Substitutions in a minibinder against a DUF91 domain-containing protein

The target was a DUF91 domain-containing protein from Sphingomonadales.

Target sequence: MFEEPIWKRIPIRTRLLTYEKDLNRLLRAQLDKVEPGLVAIDNGREREVPSGRIDITARDRDGNFVVIELKVGPCPTGALEQVLGYSADLEDETGRLCRAVLVAASFSTRQRAAAKRAHDVHLVTYQVVPMKTSGQEQRLNSDPNSG

Starting binder sequence: QVYYLGVLFYKEDEEVDEELLEEYEEEAEEVIEEVEEAEEEGRLVIYSLVPDPDDPGFYIWRIEIQ

Structure prediction before any mutation:
Amino acid sequence: MFEEPIWKRIPIRTRLLTYEKDLNRLLRAQLDKVEPGLVAIDNGREREVPSGRIDITARDRDGNFVVIELKVGPCPTGALEQVLGYSADLEDETGRLCRAVLVAASFSTRQRAAAKRAHDVHLVTYQVVPMKTSGQEQRLNSDPNSG
Amino acid sequence: QVYYLGVLFYKEDEEVDEELLEEYEEEAEEVIEEVEEAEEEGRLVIYSLVPDPDDPGFYIWRIEIQ
Repeated sequence: MFEEPIWKRIPIRTRLLTYEKDLNRLLRAQLDKVEPGLVAIDNGREREVPSGRIDITARDRDGNFVVIELKVGPCPTGALEQVLGYSADLEDETGRLCRAVLVAASFSTRQRAAAKRAHDVHLVTYQVVPMKTSGQEQRLNSDPNSG
Repeated sequence: QVYYLGVLFYKEDEEVDEELLEEYEEEAEEVIEEVEEAEEEGRLVIYSLVPDPDDPGFYIWRIEIQ
């Protein structure tokens, strides 16, 4: 077990995760499932602000701006700083409240702790899941004959 | 051979059924392994985003192995 090399070839799952444009399209199509009432307002385009370029600019149910940053794979260091900077810049430009959403496949313990101390930032995890034709996610469907 | 995969988004503080998510992860890993095997054998794999047949208006990955 411990003698096995840890440097294995990267699997196809990583290749799916590196197709950021497709993942971005999926996220944009499902903003309402991420947060009810969340609607993109950027016409599918990144928005430039002084600190960089916002992946997705949206508006919530209350009319507040929401900057959304998508990271493919595990959330890299610096992502919280980045998305907080974007939200601050957008508040400065618009004079309206702005909050941040950071989307990634996983977050470290340190990132989760830091997010608790940051105002108006939310962490969202994405996970690749199988699509079954049998169900609308029936959790109670415990078929006795299922293997 | 055709497989369908989706992407689930959930908030950090959302209560989730961890057992169900593990089951989903295992099933998705099986599909990924099948696709990896096909690619190593030199078979063509086609990836596309298509409308979810069970929830029109949303999209899923369609993976076809030739």

All structures and binding outcomes described here were predicted by computation, not measured.

Mutant 1 took the starting binder as its template and had tyrosine in place of Ile32, on the binder's helix. Predicted affinity stayed about the same. Ile32 had rested against target Arg13, and the larger ring reached Ile12 as well, but binder Ala28 lost contact with target Val128 and Val129. The gain and loss may have offset each other, and the substitution was not kept.

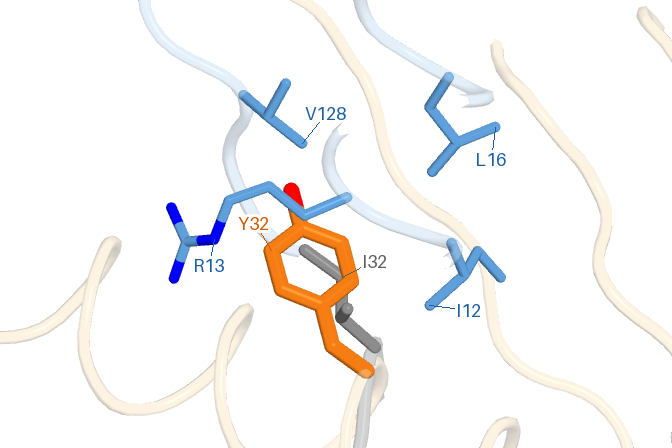
Tyrosine (orange) in place of binder Ile32 (gray), with target Ile12, Arg13, Leu16 and Val128 in blue. Dashes in these pictures mark polar contacts in a single prediction; the text follows the consensus of the predictions, so the two can differ.

Mutant 2, with glutamate in place of Asp52 in a binder loop, came out level with the template in the prediction. Either acidic side chain only grazed target Met131, so the extra length apparently found nothing to engage. Binder Trp61 added a hydrogen bond to target Asp22 and contact with Leu23, without evident benefit. Asp52 stayed.

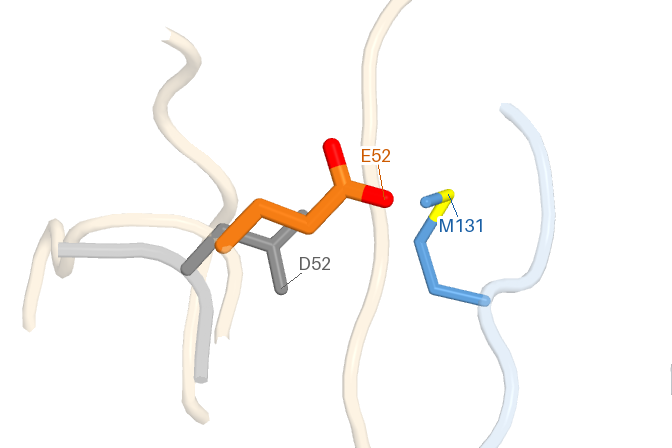
Glutamate in place of binder Asp52, with target Met131.

Mutant 3 carried phenylalanine in place of Leu8, on the binder's first strand, and was expected to leave affinity essentially unchanged. The backbone hydrogen bond to target Gln127 survived, but the ring did not reproduce leucine's packing against Val129. Elsewhere, binder Glu12 traded its salt bridge with target Arg112 for a hydrogen bond to Thr125. The template stood.

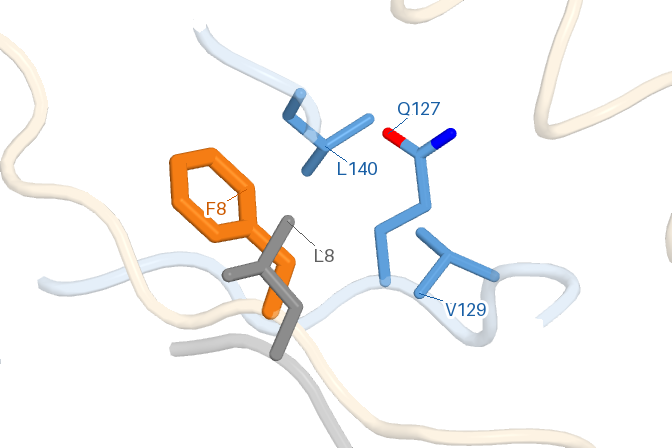
Phenylalanine in place of binder Leu8, with target Gln127, Val129 and Leu140.

Mutant 4 had valine in place of Leu8, and predicted affinity hardly moved. Valine, a good strand former, held the backbone bond to target Gln127 and lay against both Gln127 and Val129. Since leucine, phenylalanine and valine fared alike, backbone pairing probably mattered more here than the shape of the hydrophobic side chain. Leu8 was retained.

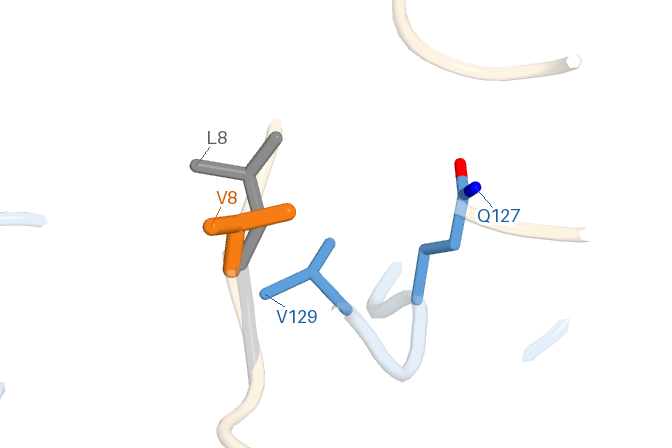
Valine in place of binder Leu8, with target Gln127 and Val129.

Mutant 5 put isoleucine in place of Leu49, on the binder's second strand, with no real change in predicted affinity. Leucine had touched Arg25 and Leu26 on a target helix, whereas isoleucine touched Asp22 and Arg25. The isomers seemed to cover neighboring parts of that helix equally well, and the template kept its leucine.

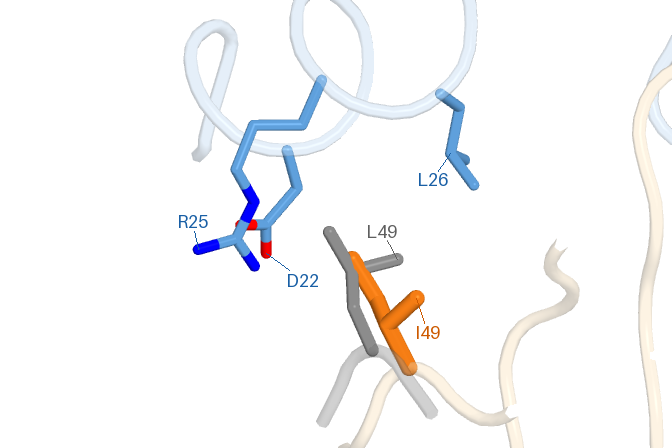
Isoleucine in place of binder Leu49, with target Asp22, Arg25 and Leu26.

Mutant 6 had asparagine in place of Phe9, on the binder's first strand. Predicted affinity fell sharply. Phe9 had nestled among target Leu26, Leu27, Gln30, Val34, Val103, Val124 and Tyr126, and with asparagine the binder could no longer be placed reliably on the target. A small polar amide was probably a poor match for this largely hydrophobic pocket. The mutant was dropped.

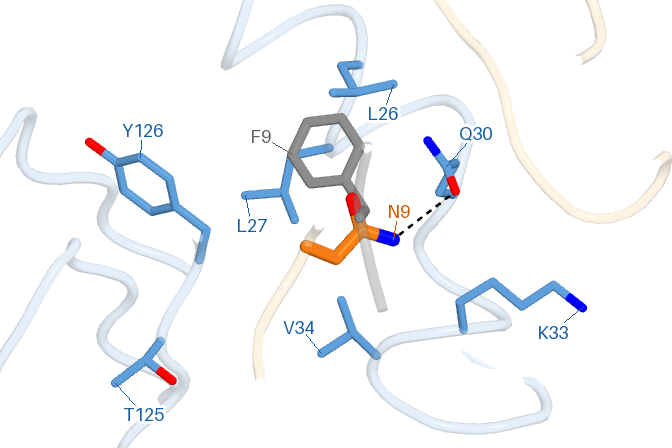
Asparagine in place of binder Phe9, with target Leu26, Leu27, Gln30, Lys33, Val34, Thr125 and Tyr126.

Mutant 7, with proline in place of Glu23 on the binder's helix, came out far behind in the prediction and was discarded. Glu23 had made no consistent contact with the target, yet the mutant gave no trustworthy bound arrangement. Proline lacks the amide hydrogen that helical bonding requires, so the likely cause was damage to the binder's own fold.

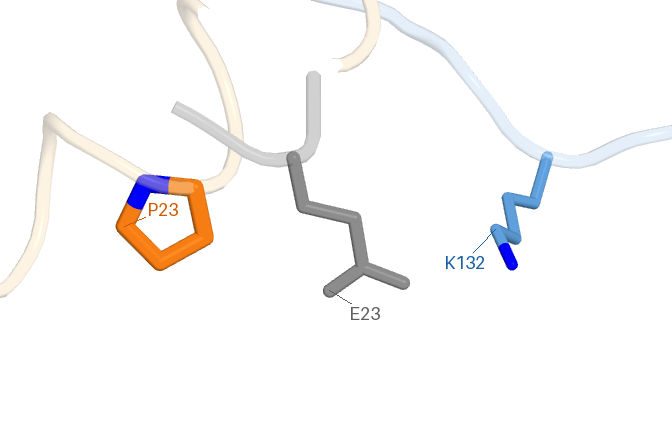
Proline in place of binder Glu23, with target Lys132.

Mutant 8 carried arginine in place of Lys11, at the end of the binder's first strand. Predicted affinity rose. Lysine had only brushed target Val34, Glu35, Leu123 and Val124. Arginine formed a salt bridge with target Glu35, lay against and hydrogen-bonded to His122, and made a backbone hydrogen bond to Asn145. Binder Asp13 also bonded to target His122, and binder Tyr24 reached target Leu140. As the charge was unchanged, the gain plausibly came from the reach and hydrogen-bonding capacity of the flat guanidinium group. This mutant became the template.

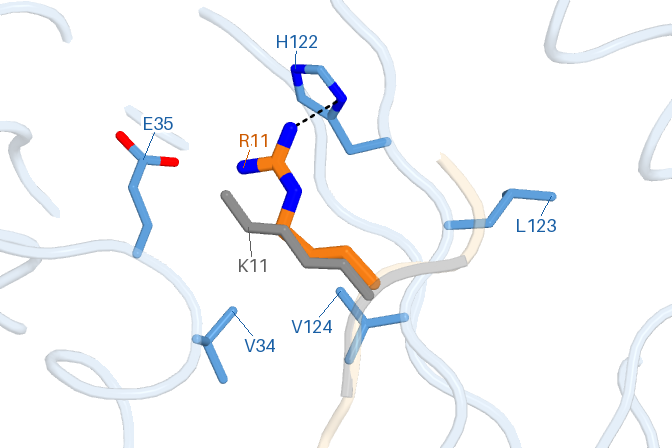
Arginine in place of binder Lys11, with target Val34, Glu35, His122, Leu123 and Val124.

Mutant 9 combined threonine in place of Ile46, valine in place of Tyr47, tyrosine in place of Phe58 and tyrosine in place of Trp61. The set was expected to enhance affinity. On the binder's second strand, position 46 had no lasting target contact before or after, while Val47 skimmed target Ile12 and Arg15, much as Tyr47 had skimmed Arg15. On the third strand, Tyr61 preserved tryptophan's contacts with target Leu16, Asp22 and Leu26. In the loop between them, Tyr58 still lay against target Ala29, Gln30 and Lys33 and added a hydrogen bond to Asp32. That bond was a plausible contributor, though this mutant could not separate the substitutions. All four passed into the new template.

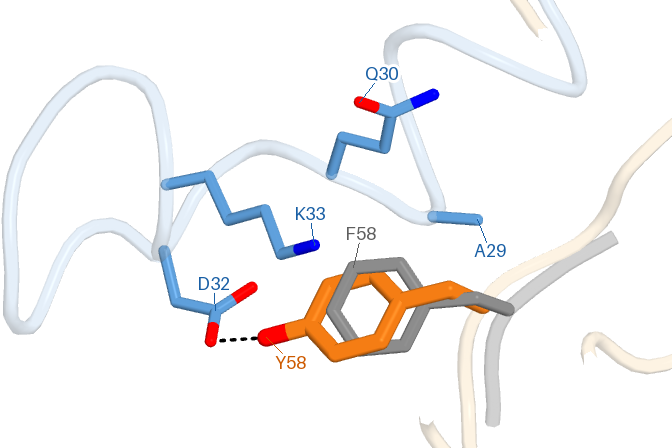
Tyrosine in place of binder Phe58, with target Ala29, Gln30, Asp32 and Lys33.

Mutant 10 combined leucine in place of Val45, lysine in place of Val47, tyrosine in place of Leu49 and arginine in place of Tyr61, on the binder's second and third strands. Predicted affinity fell steeply. Position 45 remained without steady target contact, Lys47 lost valine's light touch on target Ile12 and Arg15, and Tyr49 kept target Arg25 and Leu26 but lost Asp22. Arg61 merely grazed target Asp22, giving up Leu16 and Leu26, and the binder shifted on the target. Placing charges against hydrophobic surface, near target arginines, may have been costly, but no single substitution could be blamed. None was kept.

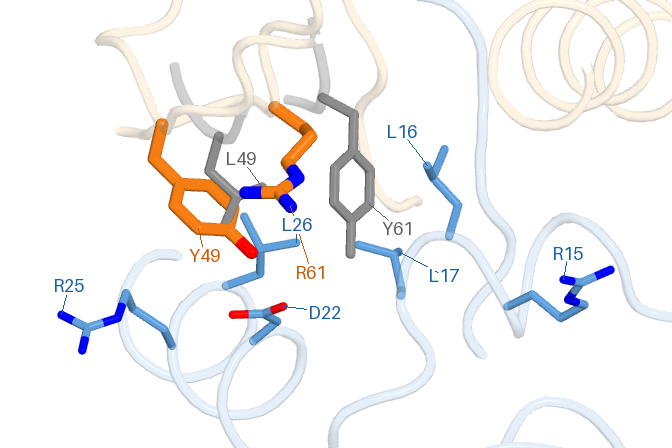
Tyrosine in place of binder Leu49 and arginine in place of binder Tyr61, with target Arg15, Leu16, Leu17, Asp22, Arg25 and Leu26.

Mutant 11 had aspartate in place of Glu12, in the loop after the binder's first strand, and roughly tied with the template in the prediction. The shorter acid lost contact with target Phe107 and the hydrogen bond to Thr125, but kept its packing and backbone pairing with Leu123 and added a hydrogen bond to that residue's backbone. The preserved hold on target Leu123 may have sufficed. Glu12 stayed.

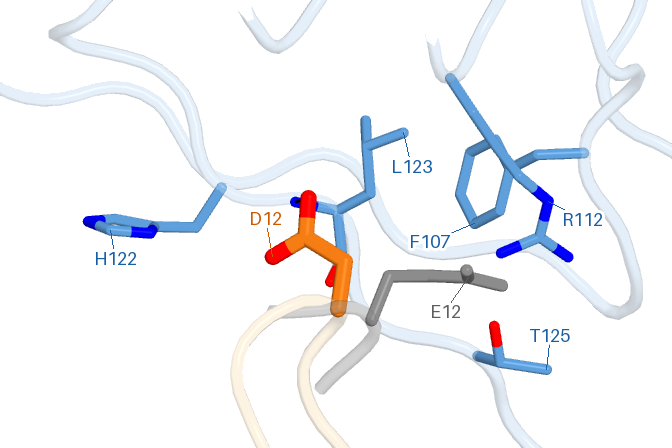
Aspartate in place of binder Glu12, with target Phe107, Arg112, His122, Leu123 and Thr125.

Mutant 12, with proline in place of Ala28 on the binder's helix, was expected to reduce affinity greatly. Alanine had fitted against target Val128 and Val129, whereas proline met Pro130 instead. Hydrogen bonds from binder Glu12, Asp13 and Leu21 to target Thr125, His122 and Gln127, respectively, also disappeared. As at position 23, proline probably distorted the helix, and new packing along the first strand did not compensate. The template was unchanged.

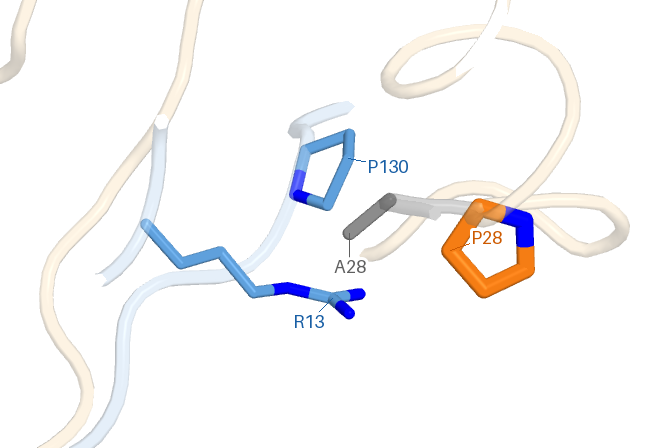
Proline in place of binder Ala28, with the old binder laid onto the new pose and target Arg13 and Pro130 drawn.

Mutant 13 carried tyrosine in place of Leu49 alone, and it came out behind in the prediction. The ring still touched target Arg25 and Leu26 but lost the contact with Asp22 that leucine made in this template. Given that isoleucine had been tolerated, this stretch of target helix seemed to suit a branched aliphatic side chain better than a bulky aromatic one. Leu49 was retained.

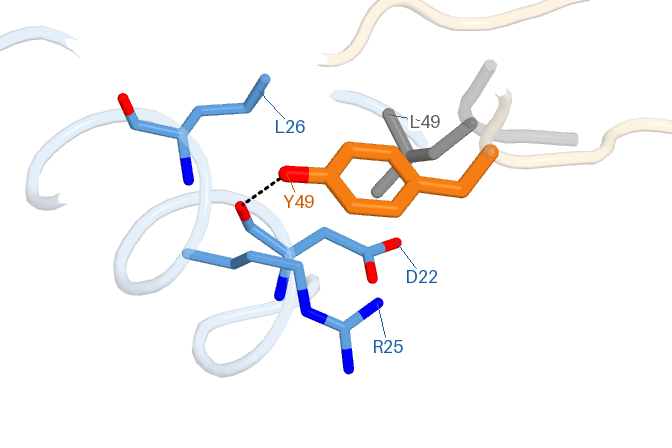
Tyrosine in place of binder Leu49, with target Asp22, Arg25 and Leu26.

Mutant 14 combined aspartate in place of Glu15, leucine in place of Ala28, leucine in place of Val47 and tryptophan in place of Tyr61. Predicted affinity held about steady. Asp15, in a binder loop, gained a backbone hydrogen bond to target Asn145. Leu47 settled against target Trp7, Ile12 and Leu16, and Trp61 added contact with target Val128 and a hydrogen bond to Asp22. However, position 28 lost target Val129, binder Tyr24 lost target Pro130, and binder Val7 lost its backbone bond to target Gln30. Fuller packing in one area may have been paid for in another, and the set was not adopted.

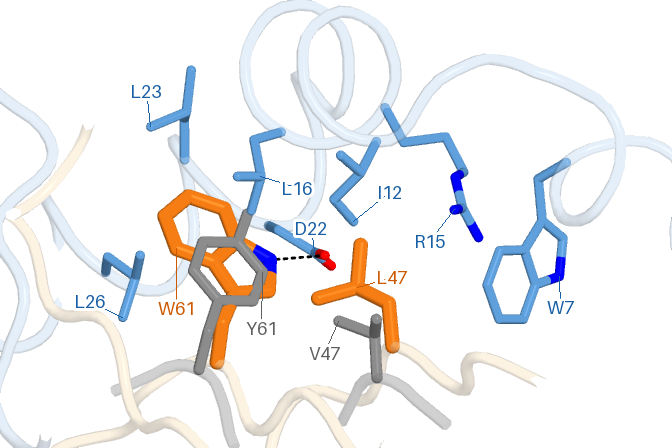
Tryptophan in place of binder Tyr61 and leucine in place of binder Val47, with target Trp7, Ile12, Arg15, Leu16, Asp22, Leu23 and Leu26.

Mutant 15 had leucine in place of Phe9 and came out ahead in the prediction. Leucine kept target Leu27, Gln30, Val124 and Tyr126 but no longer reached Leu26 or Val103, so its own contacts did not explain the gain. Elsewhere, binder Tyr24 regained target Leu140, binder Val47 closed on target Arg15, and binder Asp52 formed a salt bridge with target Arg139. A smaller side chain that, unlike asparagine, remained hydrophobic may have let the binder seat better. This mutant became the template.

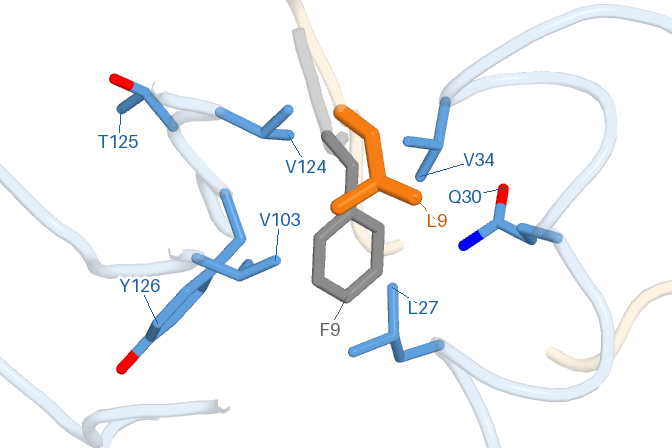
Leucine in place of binder Phe9, with target Leu27, Gln30, Val34, Val103, Val124, Thr125 and Tyr126.

Mutant 16 put phenylalanine in place of Tyr58, restoring the starting residue, and predicted affinity fell a long way. The ring still lay against target Ala29, Gln30 and Lys33, but both the hydrogen bond and the packing with Asp32 were gone. Binder Val7 also lost its backbone bond to target Gln30, and binder Val47 its contact with target Arg15. Because only a hydroxyl had been removed, its bond to target Asp32 appeared to be an important anchor. Tyr58 stayed.

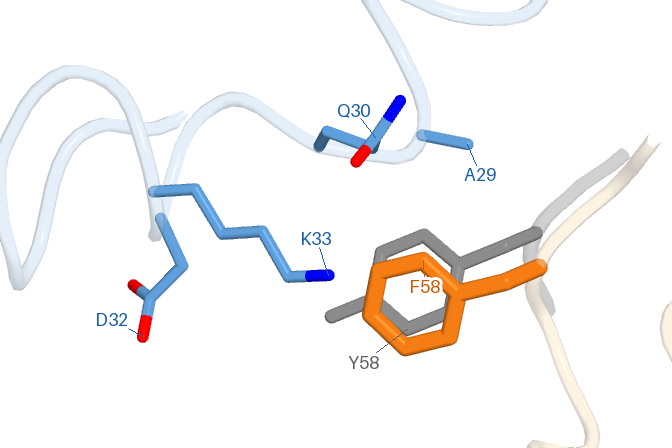
Phenylalanine in place of binder Tyr58, with target Ala29, Gln30, Asp32 and Lys33.

Mutant 17, with isoleucine in place of Val7 on the binder's first strand, was expected to reduce affinity. Isoleucine kept target Leu26 and reached Leu23, but lost Tyr126 and the backbone hydrogen bond to Gln30. Binder Tyr24 and Tyr59 also parted from target Leu140 and Ala29, respectively. The extra carbon may have crowded a snug site, and the substitution was not kept.

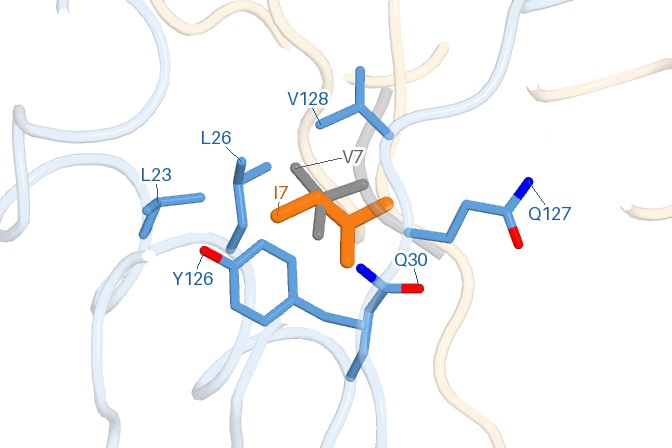
Isoleucine in place of binder Val7, with target Leu23, Leu26, Gln30, Tyr126, Gln127 and Val128.

The best design overall was mutant 15, which came out far ahead of the starting binder in the prediction and had a confidently modelled interface. It carried the substitutions to Leu9, Arg11, Thr46, Val47, Tyr58 and Tyr61.

Final binder sequence: QVYYLGVLLYREDEEVDEELLEEYEEEAEEVIEEVEEAEEEGRLVTVSLVPDPDDPGYYIYRIEIQ

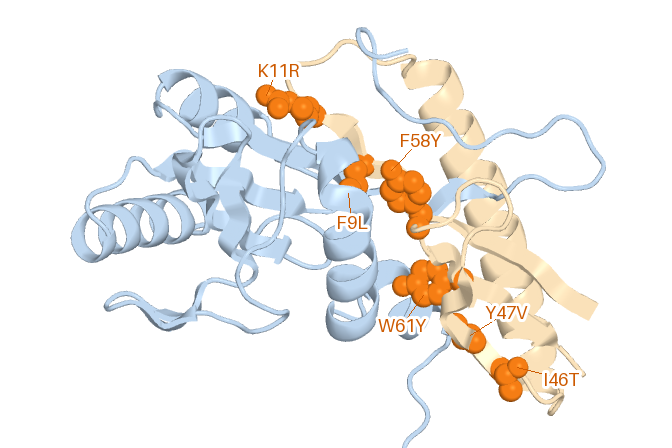
The final complex, with the target in pale blue, the binder in pale orange and the side chains that differ from the start as orange spheres.

The predictions favored a binder whose residues 4, 6, 8, 10 and 12 paired backbone to backbone with target Met131, Val129, Gln127, Thr125 and Leu123, with some freedom of side chain at 8 and 12. Along that strand, they preferred valine to isoleucine at 7 and a hydrophobic residue at 9, leucine above phenylalanine. At 11 they favored arginine, which in the final model bonded to target His122 and the backbone of Val34, although its salt bridge with Glu35 did not persist.

Against the target's helices, the predictions favored tyrosine at binder position 58, bonded to target Asp32, and leucine or isoleucine at 49. Tyrosine or tryptophan at 61 covered target Leu16 and Leu26, and valine or leucine at 47 met target Ile12, though these positions were only changed alongside others. An unbroken binder helix supplied further contacts with target Ile12, Arg13, Val129 and Pro130. The choices predicted to weaken binding, and so to avoid, were proline in that helix, a small polar residue at 9, added bulk at 7, tyrosine at 49, loss of the hydroxyl at 58 and, less certainly, positive charges at 47 and 61.